Researcher: A phenylalanine sits on a helix at this site, with leucines and acidic side chains around it. The target is a putative PIN domain protein from a Candidatus Lokiarchaeota archaeon, possibly just one domain of it, and the binder is a nanobody.

The target sequence is MKNNSIVIDTGVFIEFLEGSELGTKFEQFLLDNSDIYHYLVSPLVETELKYFFCRKLGIDEAILMIDDFLKDFYIYPESELRNEASRLKCLYPISLAVCYSISIATLNSIPVIFKKEKELKEKLEKLTNEAEIRFIEDI

The starting nanobody is QVQLVESGGGLVQAEGSLRLSCLVSGDVSRYSLLGWYRQAPGKQREFVARIISDSYTAYADSVRGRFTISKDNSKKTLYLQMGSLQPEDTAVYYCRLGISIGYWGQGTQVTVSS

Predicted structure:
């Protein structure tokens, strides 16, 4: 591991931004590691956060809030992820957005943090040889 | 270049109220997240409250309904209004700007007597 980088997926950010009990666990992770980790984000996470909060805040306010929030994170270039995200989508029954988040992790040999939701845990079990997959519930 | 200075701490009786202030100065062209954190002796620093942009707020479960975060952009000041204080709220309270690379104030002591 040449740096202390970690990928954060959309569900984690939603819990964090809303201050839920799971978000509080992630907050403590950030406090314990804030000066150590670089936090990387797929560009599709930006899109997902904006439309999720649009239903709560309206589109203009959601864009402003999420743009301000994401200034503290590195949004990975989509063009560097296409081939790997395509490979993952071809091999595994996961959403394209999840493929983009995992592709950052595979290309850089770094962990990725998800929230457990629906059947995602069981689907991601098949990718443990591809990347170090963590869940907010277990950190 | 960025400085955060907390004030308003002190000794207060249980069930009392206190308002903390955090004056933000320096080159802060990036405001993404301002927040309050606290650390009791022998414990880890923990999240208390945050505000993103001007209005989106979140609170730790332990303070929800008792504490209110707000800010006044004209005074460049972040506030934490603390009500229904309990001895468990005794801690040094810190103001923070940012998430991944952030700035901390020096802290202000809050002591709640039983």
């Amino acid at each position: 591991m040449k740096n202390n980088s970690i990928v954060i997926d959309t569900g984690v950010f939603i819990e964090f931004l809303e201050g839920s009990e799971l978000g509080t666990k992630f907050e403590q992770f950030l406090l314990d590691n804030s000066d150590i980790y670089h936090y990387l984000v797929s560009p599709l996470v930006e899109t997902e956060l904006k439309y999720f909060f649009c239903r709560k805040l309206g589109i203009d306010e959601a864009i402003l809030m999420i743009d301000d929030f994401l200034k503290d994170f590195y949004i990975y270039p989509e063009s560097e992820l296409r081939n790997e995200a395509s490979r993952l989508k071809c091999l595994y029954p996961i959403s394209l957005a999840v493929c983009y988040s995992i592709s950052i992790a595979t290309l850089n040999s770094i962990p990725v943090i998800f929230k457990k939701e629906k059947e995602l845990k069981e689907k991601l079990e098949k990718l443990t040889n591809e990347a170090e997959i963590r869940f907010i519930e277990d950190i | 270049q960025v400085q955060l200075v907390e004030s308003g701490g002190g000794l207060v009786q249980a069930e009392g109220s206190l308002r903390l202030s955090c004056l933000v100065s320096g080159d802060v062209s990036r405001y993404s997240l301002l927040g309050w954190y606290r650390q009791a002796p022998g414990k880890q620093r923990e999240f208390v409250a945050r505000i993103i942009s001007d209005s989106y707020t979140a609170y730790a479960d332990s303070v929800r309904g008792r504490f209110t975060i707000s800010k006044d952009n004209s005074k460049k000041t972040l506030y934490l209004q603390m009500g229904s204080l309990q001895p468990e709220d005794t801690a040094v309270y810190y103001c923070r700007l940012g998430i991944s690379i952030g700035y901390w104030g020096q802290g202000t002591q809050v002591t709640v007597s039983s």

How does it sit?

Modeller: All structures and binding effects here are computed, not measured. Numbering runs sequentially along each chain, with no antibody scheme. That phenylalanine is the target's Phe16, contacted by the binder's Arg50 in CDR2 and Ile99 in CDR3. The nanobody's framework also takes part, against the target's Glu27 and Leu31.

Researcher: What does Gly98→His do in the binder's CDR3?

Modeller: Predicted affinity stays about the same. Glycine only grazes the target's Asp72, whereas histidine packs against it and forms a hydrogen bond. The binder's Ile99 loses contact with the target's Phe69, which may offset the gain. The starting nanobody remains the working design.

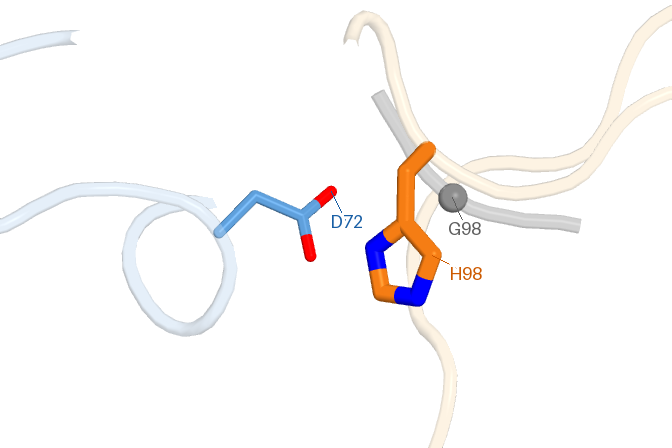
Gly98→His beside the target's Asp72, with the old side chain gray, the new one orange and target residues blue. Only one of the repeated predictions is pictured each time, with dashes for its possible hydrogen bonds; only those that persist from model to model count as bonds in the text.

Researcher: And Tyr31→Ala, in CDR1?

Modeller: It makes no real difference to predicted binding and is not kept. The tyrosine has no consistent target contact, and alanine just brushes the target's Asp72, so the ring seems to contribute little in this pose.

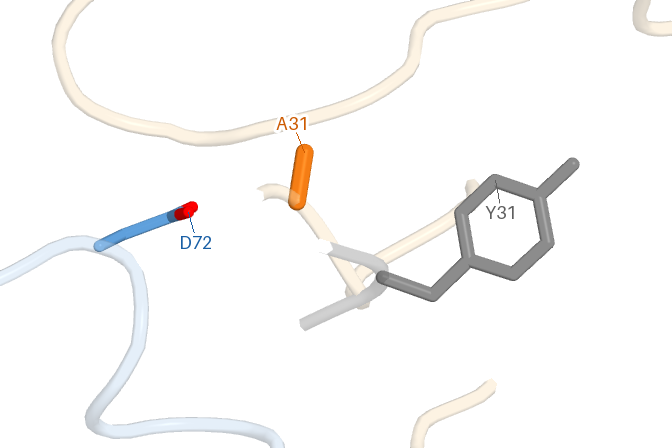
Tyr31→Ala near the target's Asp72, with the old binder laid onto the new pose.

Researcher: What about Tyr56→Gln in CDR2?

Modeller: Predicted binding holds level, so tyrosine stays. Its ring lies against the target's Leu17, Phe53, Leu57 and Met65, and it hydrogen-bonds to the Leu17 backbone. Glutamine preserves that bond but packs only against Met65. The binder's Ser100 gains a backbone hydrogen bond to the target's Asp72, perhaps compensating.

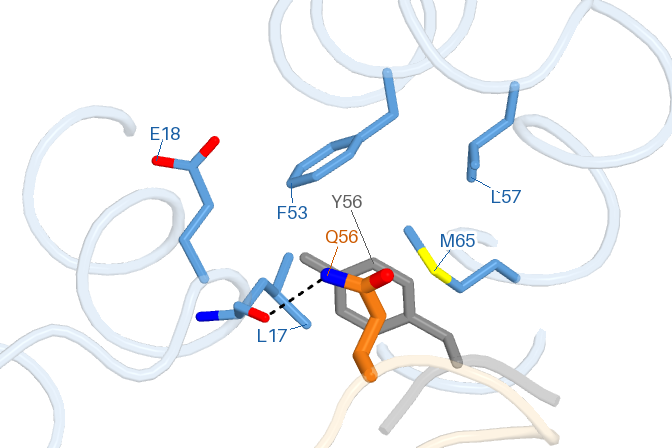
Tyr56→Gln with the target's Leu17, Glu18, Phe53, Leu57 and Met65.

Researcher: Does Tyr59→Asn, also in CDR2, matter?

Modeller: Predicted affinity hardly moves, and the change is set aside. Tyrosine skims the target's Gly19, and asparagine skims Glu18 and Gly19. The binder's Asp61 no longer sits close to the target's similarly charged Glu21, but that brings no evident benefit.

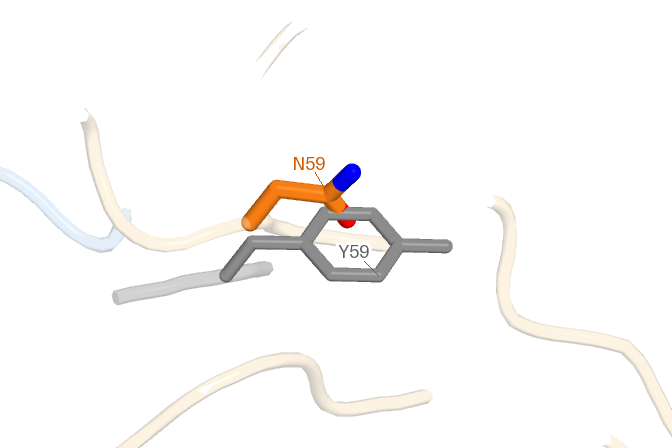
Tyr59→Asn, with no target residue near enough to draw.

Researcher: How does Ser100→Ile fare in CDR3?

Modeller: It is predicted to strengthen binding, and this becomes the working design. Serine packs only against the target's Tyr39. Isoleucine reaches Leu30, Tyr39, Asp72 and Phe73, and its backbone hydrogen-bonds to Asp72. A branched hydrophobic side chain probably covers this largely nonpolar patch better than a small polar one. The gain comes even though the binder's Arg50 loses its hydrogen bond to the target's Phe16 backbone and Ile99 loses contact with the target's Phe73.

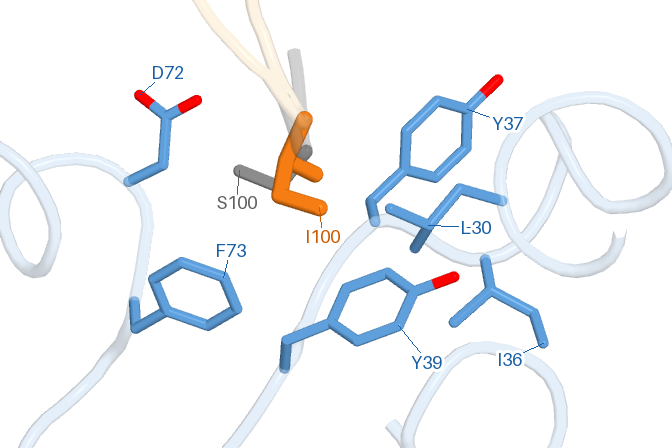
Ser100→Ile among the target's Leu30, Ile36, Tyr37, Tyr39, Asp72 and Phe73.

Researcher: What about its neighbour, Ile99→Leu?

Modeller: Predicted affinity is essentially unchanged, so isoleucine remains. Both side chains rest on the target's Phe16, and both residues make a backbone hydrogen bond to Asp72. Leucine trades the target's Phe69 for Leu30 and Phe73, apparently an even exchange of hydrophobic contacts.

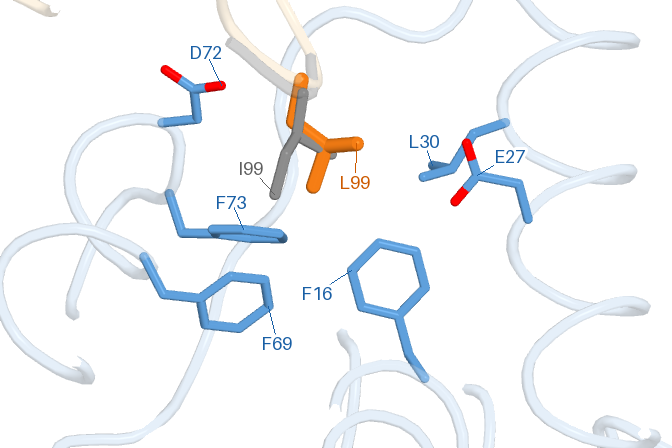
Ile99→Leu with the target's Phe16, Glu27, Leu30, Phe69, Asp72 and Phe73.

Researcher: And Ser29→Asp in CDR1?

Modeller: The prediction is much the same, and serine stays. Its backbone hydrogen-bonds to the target's Lys71, while aspartate makes only glancing contact and forms no salt bridge despite the opposite charge. The binder's Arg30 also loses its salt bridge to the target's Asp72, at no apparent cost.

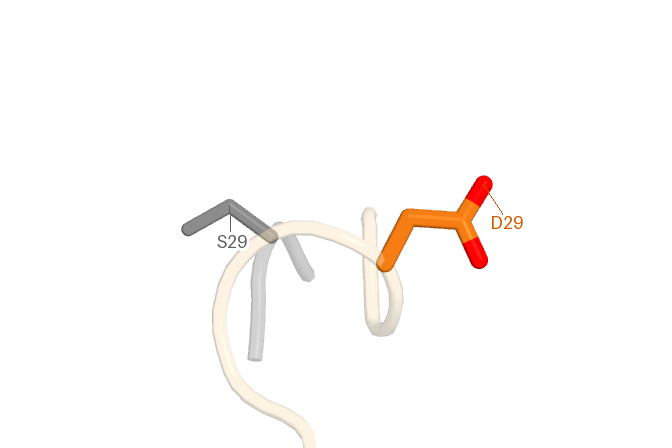
Ser29→Asp, with no target residue within drawing range.

Researcher: What does Tyr59→Phe do?

Modeller: It leaves predicted binding where it is and is not adopted. Removing the hydroxyl turns a faint contact with the target's Gly19 into faint contacts with Glu18 and Gly19. As with asparagine, this suggests a position on the margin of the interface.

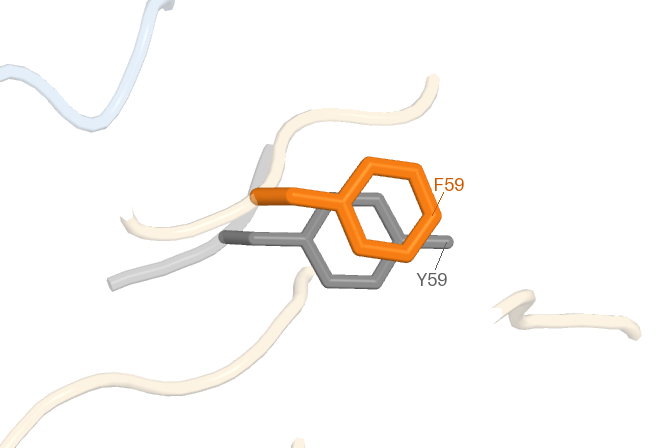
Tyr59→Phe, with no target residue close enough to show.

Researcher: What happens with Arg50→Ser, Tyr59→Glu and Ile100→Asn together?

Modeller: Predicted affinity decreases sharply, and none is carried forward. No reliable pose emerges, so I can describe only what is removed. Arg50 packs against the target's Phe16 and forms a salt bridge with Glu27, Ile100 covers the patch around Tyr39, and Tyr59 grazes Gly19. Serine is much shorter than arginine, asparagine is polar, and glutamate adds negative charge near an acidic surface. Any of these could contribute.

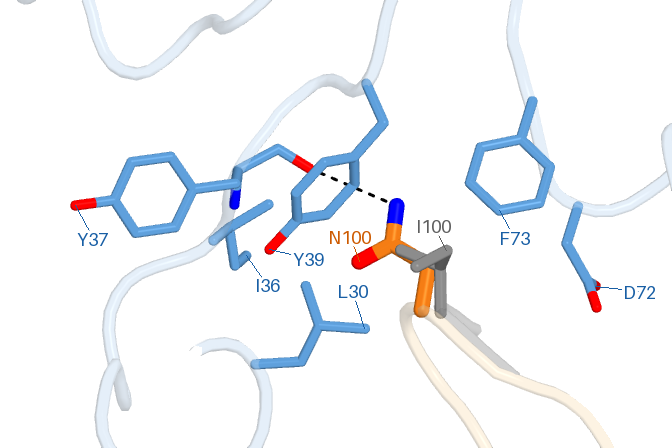
Ile100→Asn with the target's Leu30, Ile36, Tyr37, Tyr39, Asp72 and Phe73.

Researcher: And Arg50→Met alone?

Modeller: Predicted binding is about equal, so arginine stays. Methionine gives up the salt bridge to the target's Glu27 but still packs against Phe16 and adds Leu17. Elsewhere, the binder's Ser32 gains a hydrogen bond to the target's Asp68 backbone, while a few other contacts drop away. The positive charge appears dispensable when a long side chain still covers Phe16.

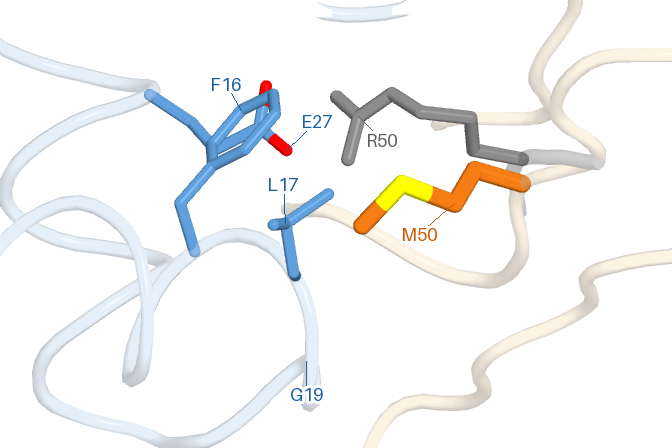
Arg50→Met with the target's Phe16, Leu17, Gly19 and Glu27.

Researcher: How about combining Arg50→Gly, Tyr56→Ala and Ile100→Leu?

Modeller: That is predicted to weaken binding greatly, and the working design stands. There is no trustworthy pose to read new contacts from. Glycine removes the side chain lying on the target's Phe16, alanine removes the ring against Leu17, Phe53, Leu57 and Met65, and leucine reshapes the side chain facing Tyr39. Both this design and the one with Ser50 shrink position 50, which suggests that bulk matters there, but neither isolates it.

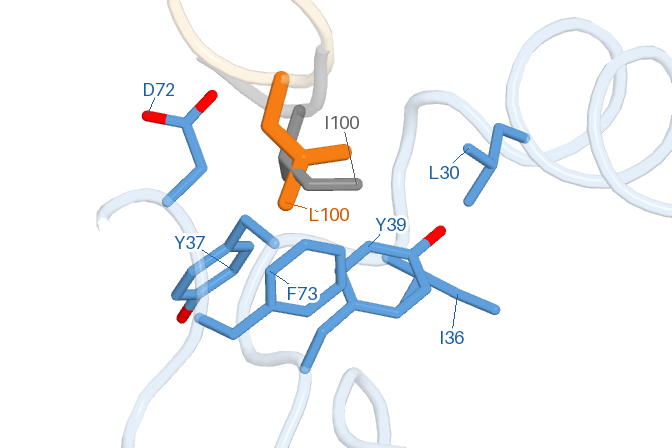
Ile100→Leu with the target's Leu30, Ile36, Tyr37, Tyr39, Asp72 and Phe73.

Researcher: What of Ile52→Val and Ser55→Val in CDR2, with Gly98→Arg in CDR3?

Modeller: Predicted affinity increases, and all three enter the working design. Ile52 packs against the target's Met65 and Phe69, whereas valine meets Leu17 and Met65. Ser55 has no stable contact by this point, and valine lightly touches the target's Leu57. Arg98 replaces glycine's slight contact with packing and a salt bridge to the target's Asp72, a natural pairing of charges.

The pose also shifts. The binder's Arg30 switches its salt bridge from the target's Asp72 to Glu61, and the binder's Tyr31 packs against Glu61 and hydrogen-bonds to it. The binder's Ser53 and Tyr56 lose their hydrogen bonds to the target's Asp68 and Leu17 backbone, respectively. No single change can be given the credit.

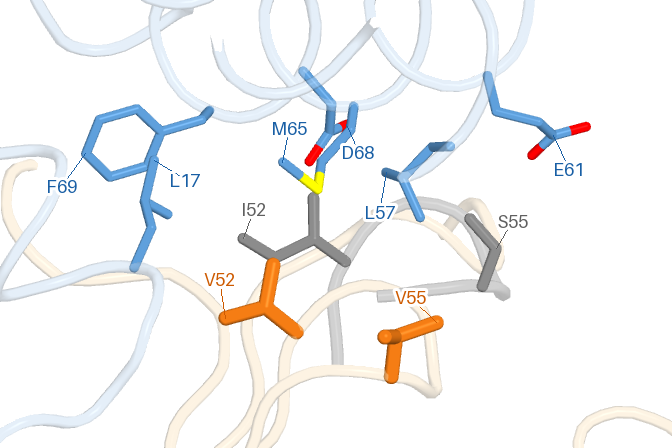
Ile52→Val and Ser55→Val with the target's Leu17, Leu57, Glu61, Met65, Asp68 and Phe69.

Researcher: What does Arg30→Asn do in CDR1?

Modeller: Its predicted effect is negligible, and it is not kept. The salt bridge to the target's Glu61 gives way to a hydrogen bond with the Asp68 backbone. The pose moves, taking the binder's Tyr31 off the target's Glu61 and Leu64, while the binder's Ser53 picks up Leu64. The two arrangements seem comparable.

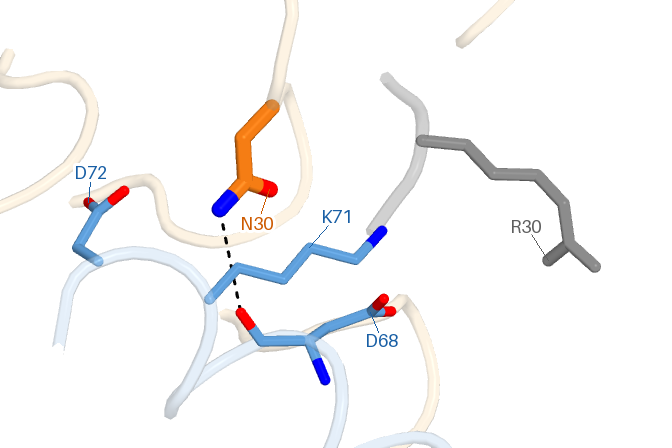
Arg30→Asn near the target's Asp68, Lys71 and Asp72, with the old binder laid onto the new pose.

Researcher: And Ile101→Asn in CDR3?

Modeller: Predicted affinity neither rises nor falls appreciably, so isoleucine stays. It packs against the target's Asp72 and bonds to it through the backbone, while asparagine has no lasting contact. The pose shifts and the binder's Arg30 leaves the target's Glu61 to pair with Asp72, which may make up the loss.

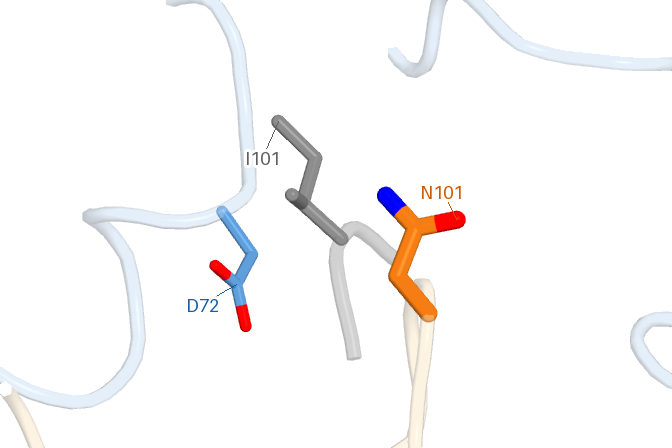
Ile101→Asn beside the target's Asp72.

Researcher: What about Val28→Ile in CDR1?

Modeller: This is predicted to weaken binding, so valine remains. Neither side chain makes steady contact with the target. The binder's Arg30 and Tyr31 lose their hold on the target's Glu61, but that also happens in designs with no predicted penalty, so the contacts don't explain the result. The extra bulk might disturb the loop itself.

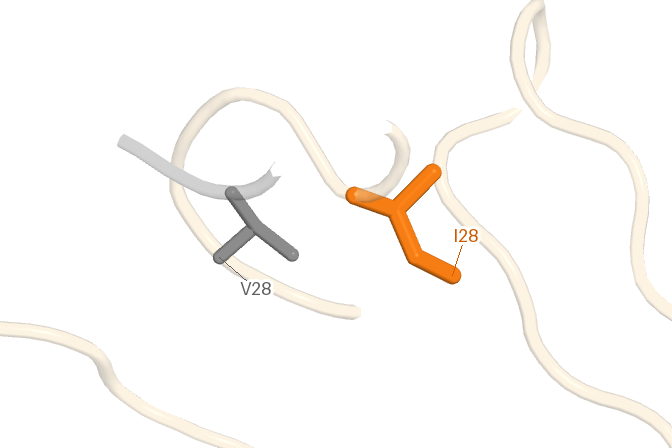
Val28→Ile, with the old binder laid onto the new pose and no target residue near enough to draw.

Researcher: And Arg30→Asn, Tyr31→Ile and Ile101→Asn together?

Modeller: Predicted binding comes out about even, and the working design is retained. Asn30 only brushes the target's Lys71, in place of the Glu61 salt bridge. Ile31 loses tyrosine's contacts with the target's Glu61, Leu64, Met65 and Asp68, and Asn101 lets go of Asp72. New contacts from the binder's Ser32, Phe47 and Ser53 may compensate, but the three original side chains look dispensable.

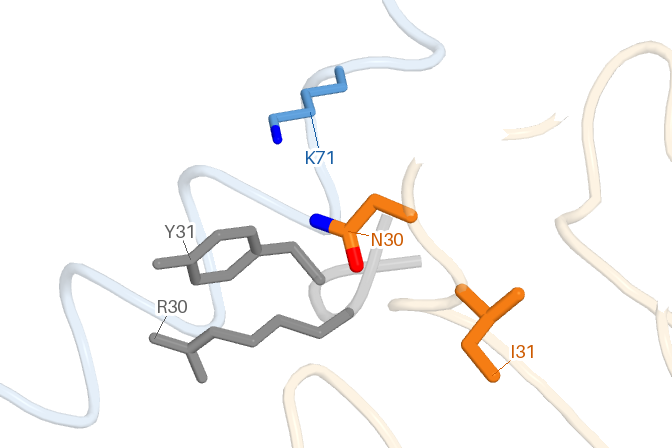
Tyr31→Ile and Arg30→Asn near the target's Lys71, with the old binder laid onto the new pose.

Researcher: Which design is best overall?

Modeller: The one carrying Ile52→Val, Ser55→Val, Gly98→Arg and Ser100→Ile. Its predicted affinity is far higher than the starting nanobody's, and its interface is modelled with confidence.

Its sequence is QVQLVESGGGLVQAEGSLRLSCLVSGDVSRYSLLGWYRQAPGKQREFVARIVSDVYTAYADSVRGRFTISKDNSKKTLYLQMGSLQPEDTAVYYCRLRIIIGYWGQGTQVTVSS

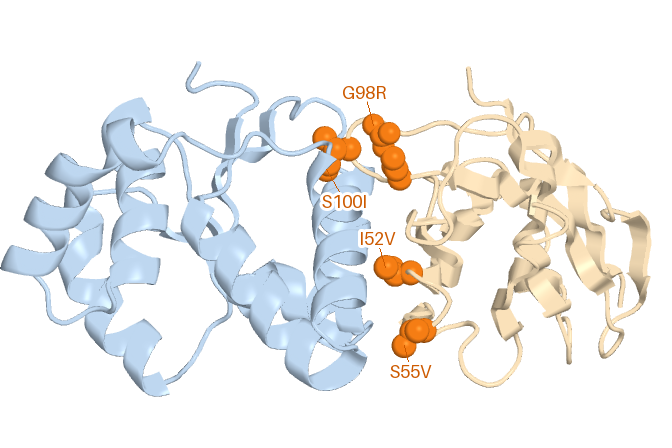
The whole final complex, with the target pale blue, the binder pale orange and side chains that differ from the start as orange spheres.

Researcher: So what does this target want from a binder?

Modeller: The predictions favor hydrophobic coverage with polar partners alongside. The clearest case is isoleucine at binder position 100, against the target's Leu30, Tyr39 and Phe73. Over the target's Phe16, they accept isoleucine or leucine at binder position 99, and a long side chain, arginine or methionine, at 50. Binder position 56 takes tyrosine or glutamine, both able to bond to the target's Leu17 backbone. Val52, Val55 and Arg98 are favored as a set, with the arginine facing the target's Asp72. The binder's framework Tyr37, Phe47 and Trp104 cover the target's Glu27 and Leu31, though their importance is untested.

Binder positions 29, 30, 31, 59 and 101 tolerate the substitutions seen outside the two sharply weakened designs, so an extra contact there need not raise predicted affinity. The predictions argue against isoleucine at 28, and against shrinking position 50 while also altering 100 and either 56 or 59.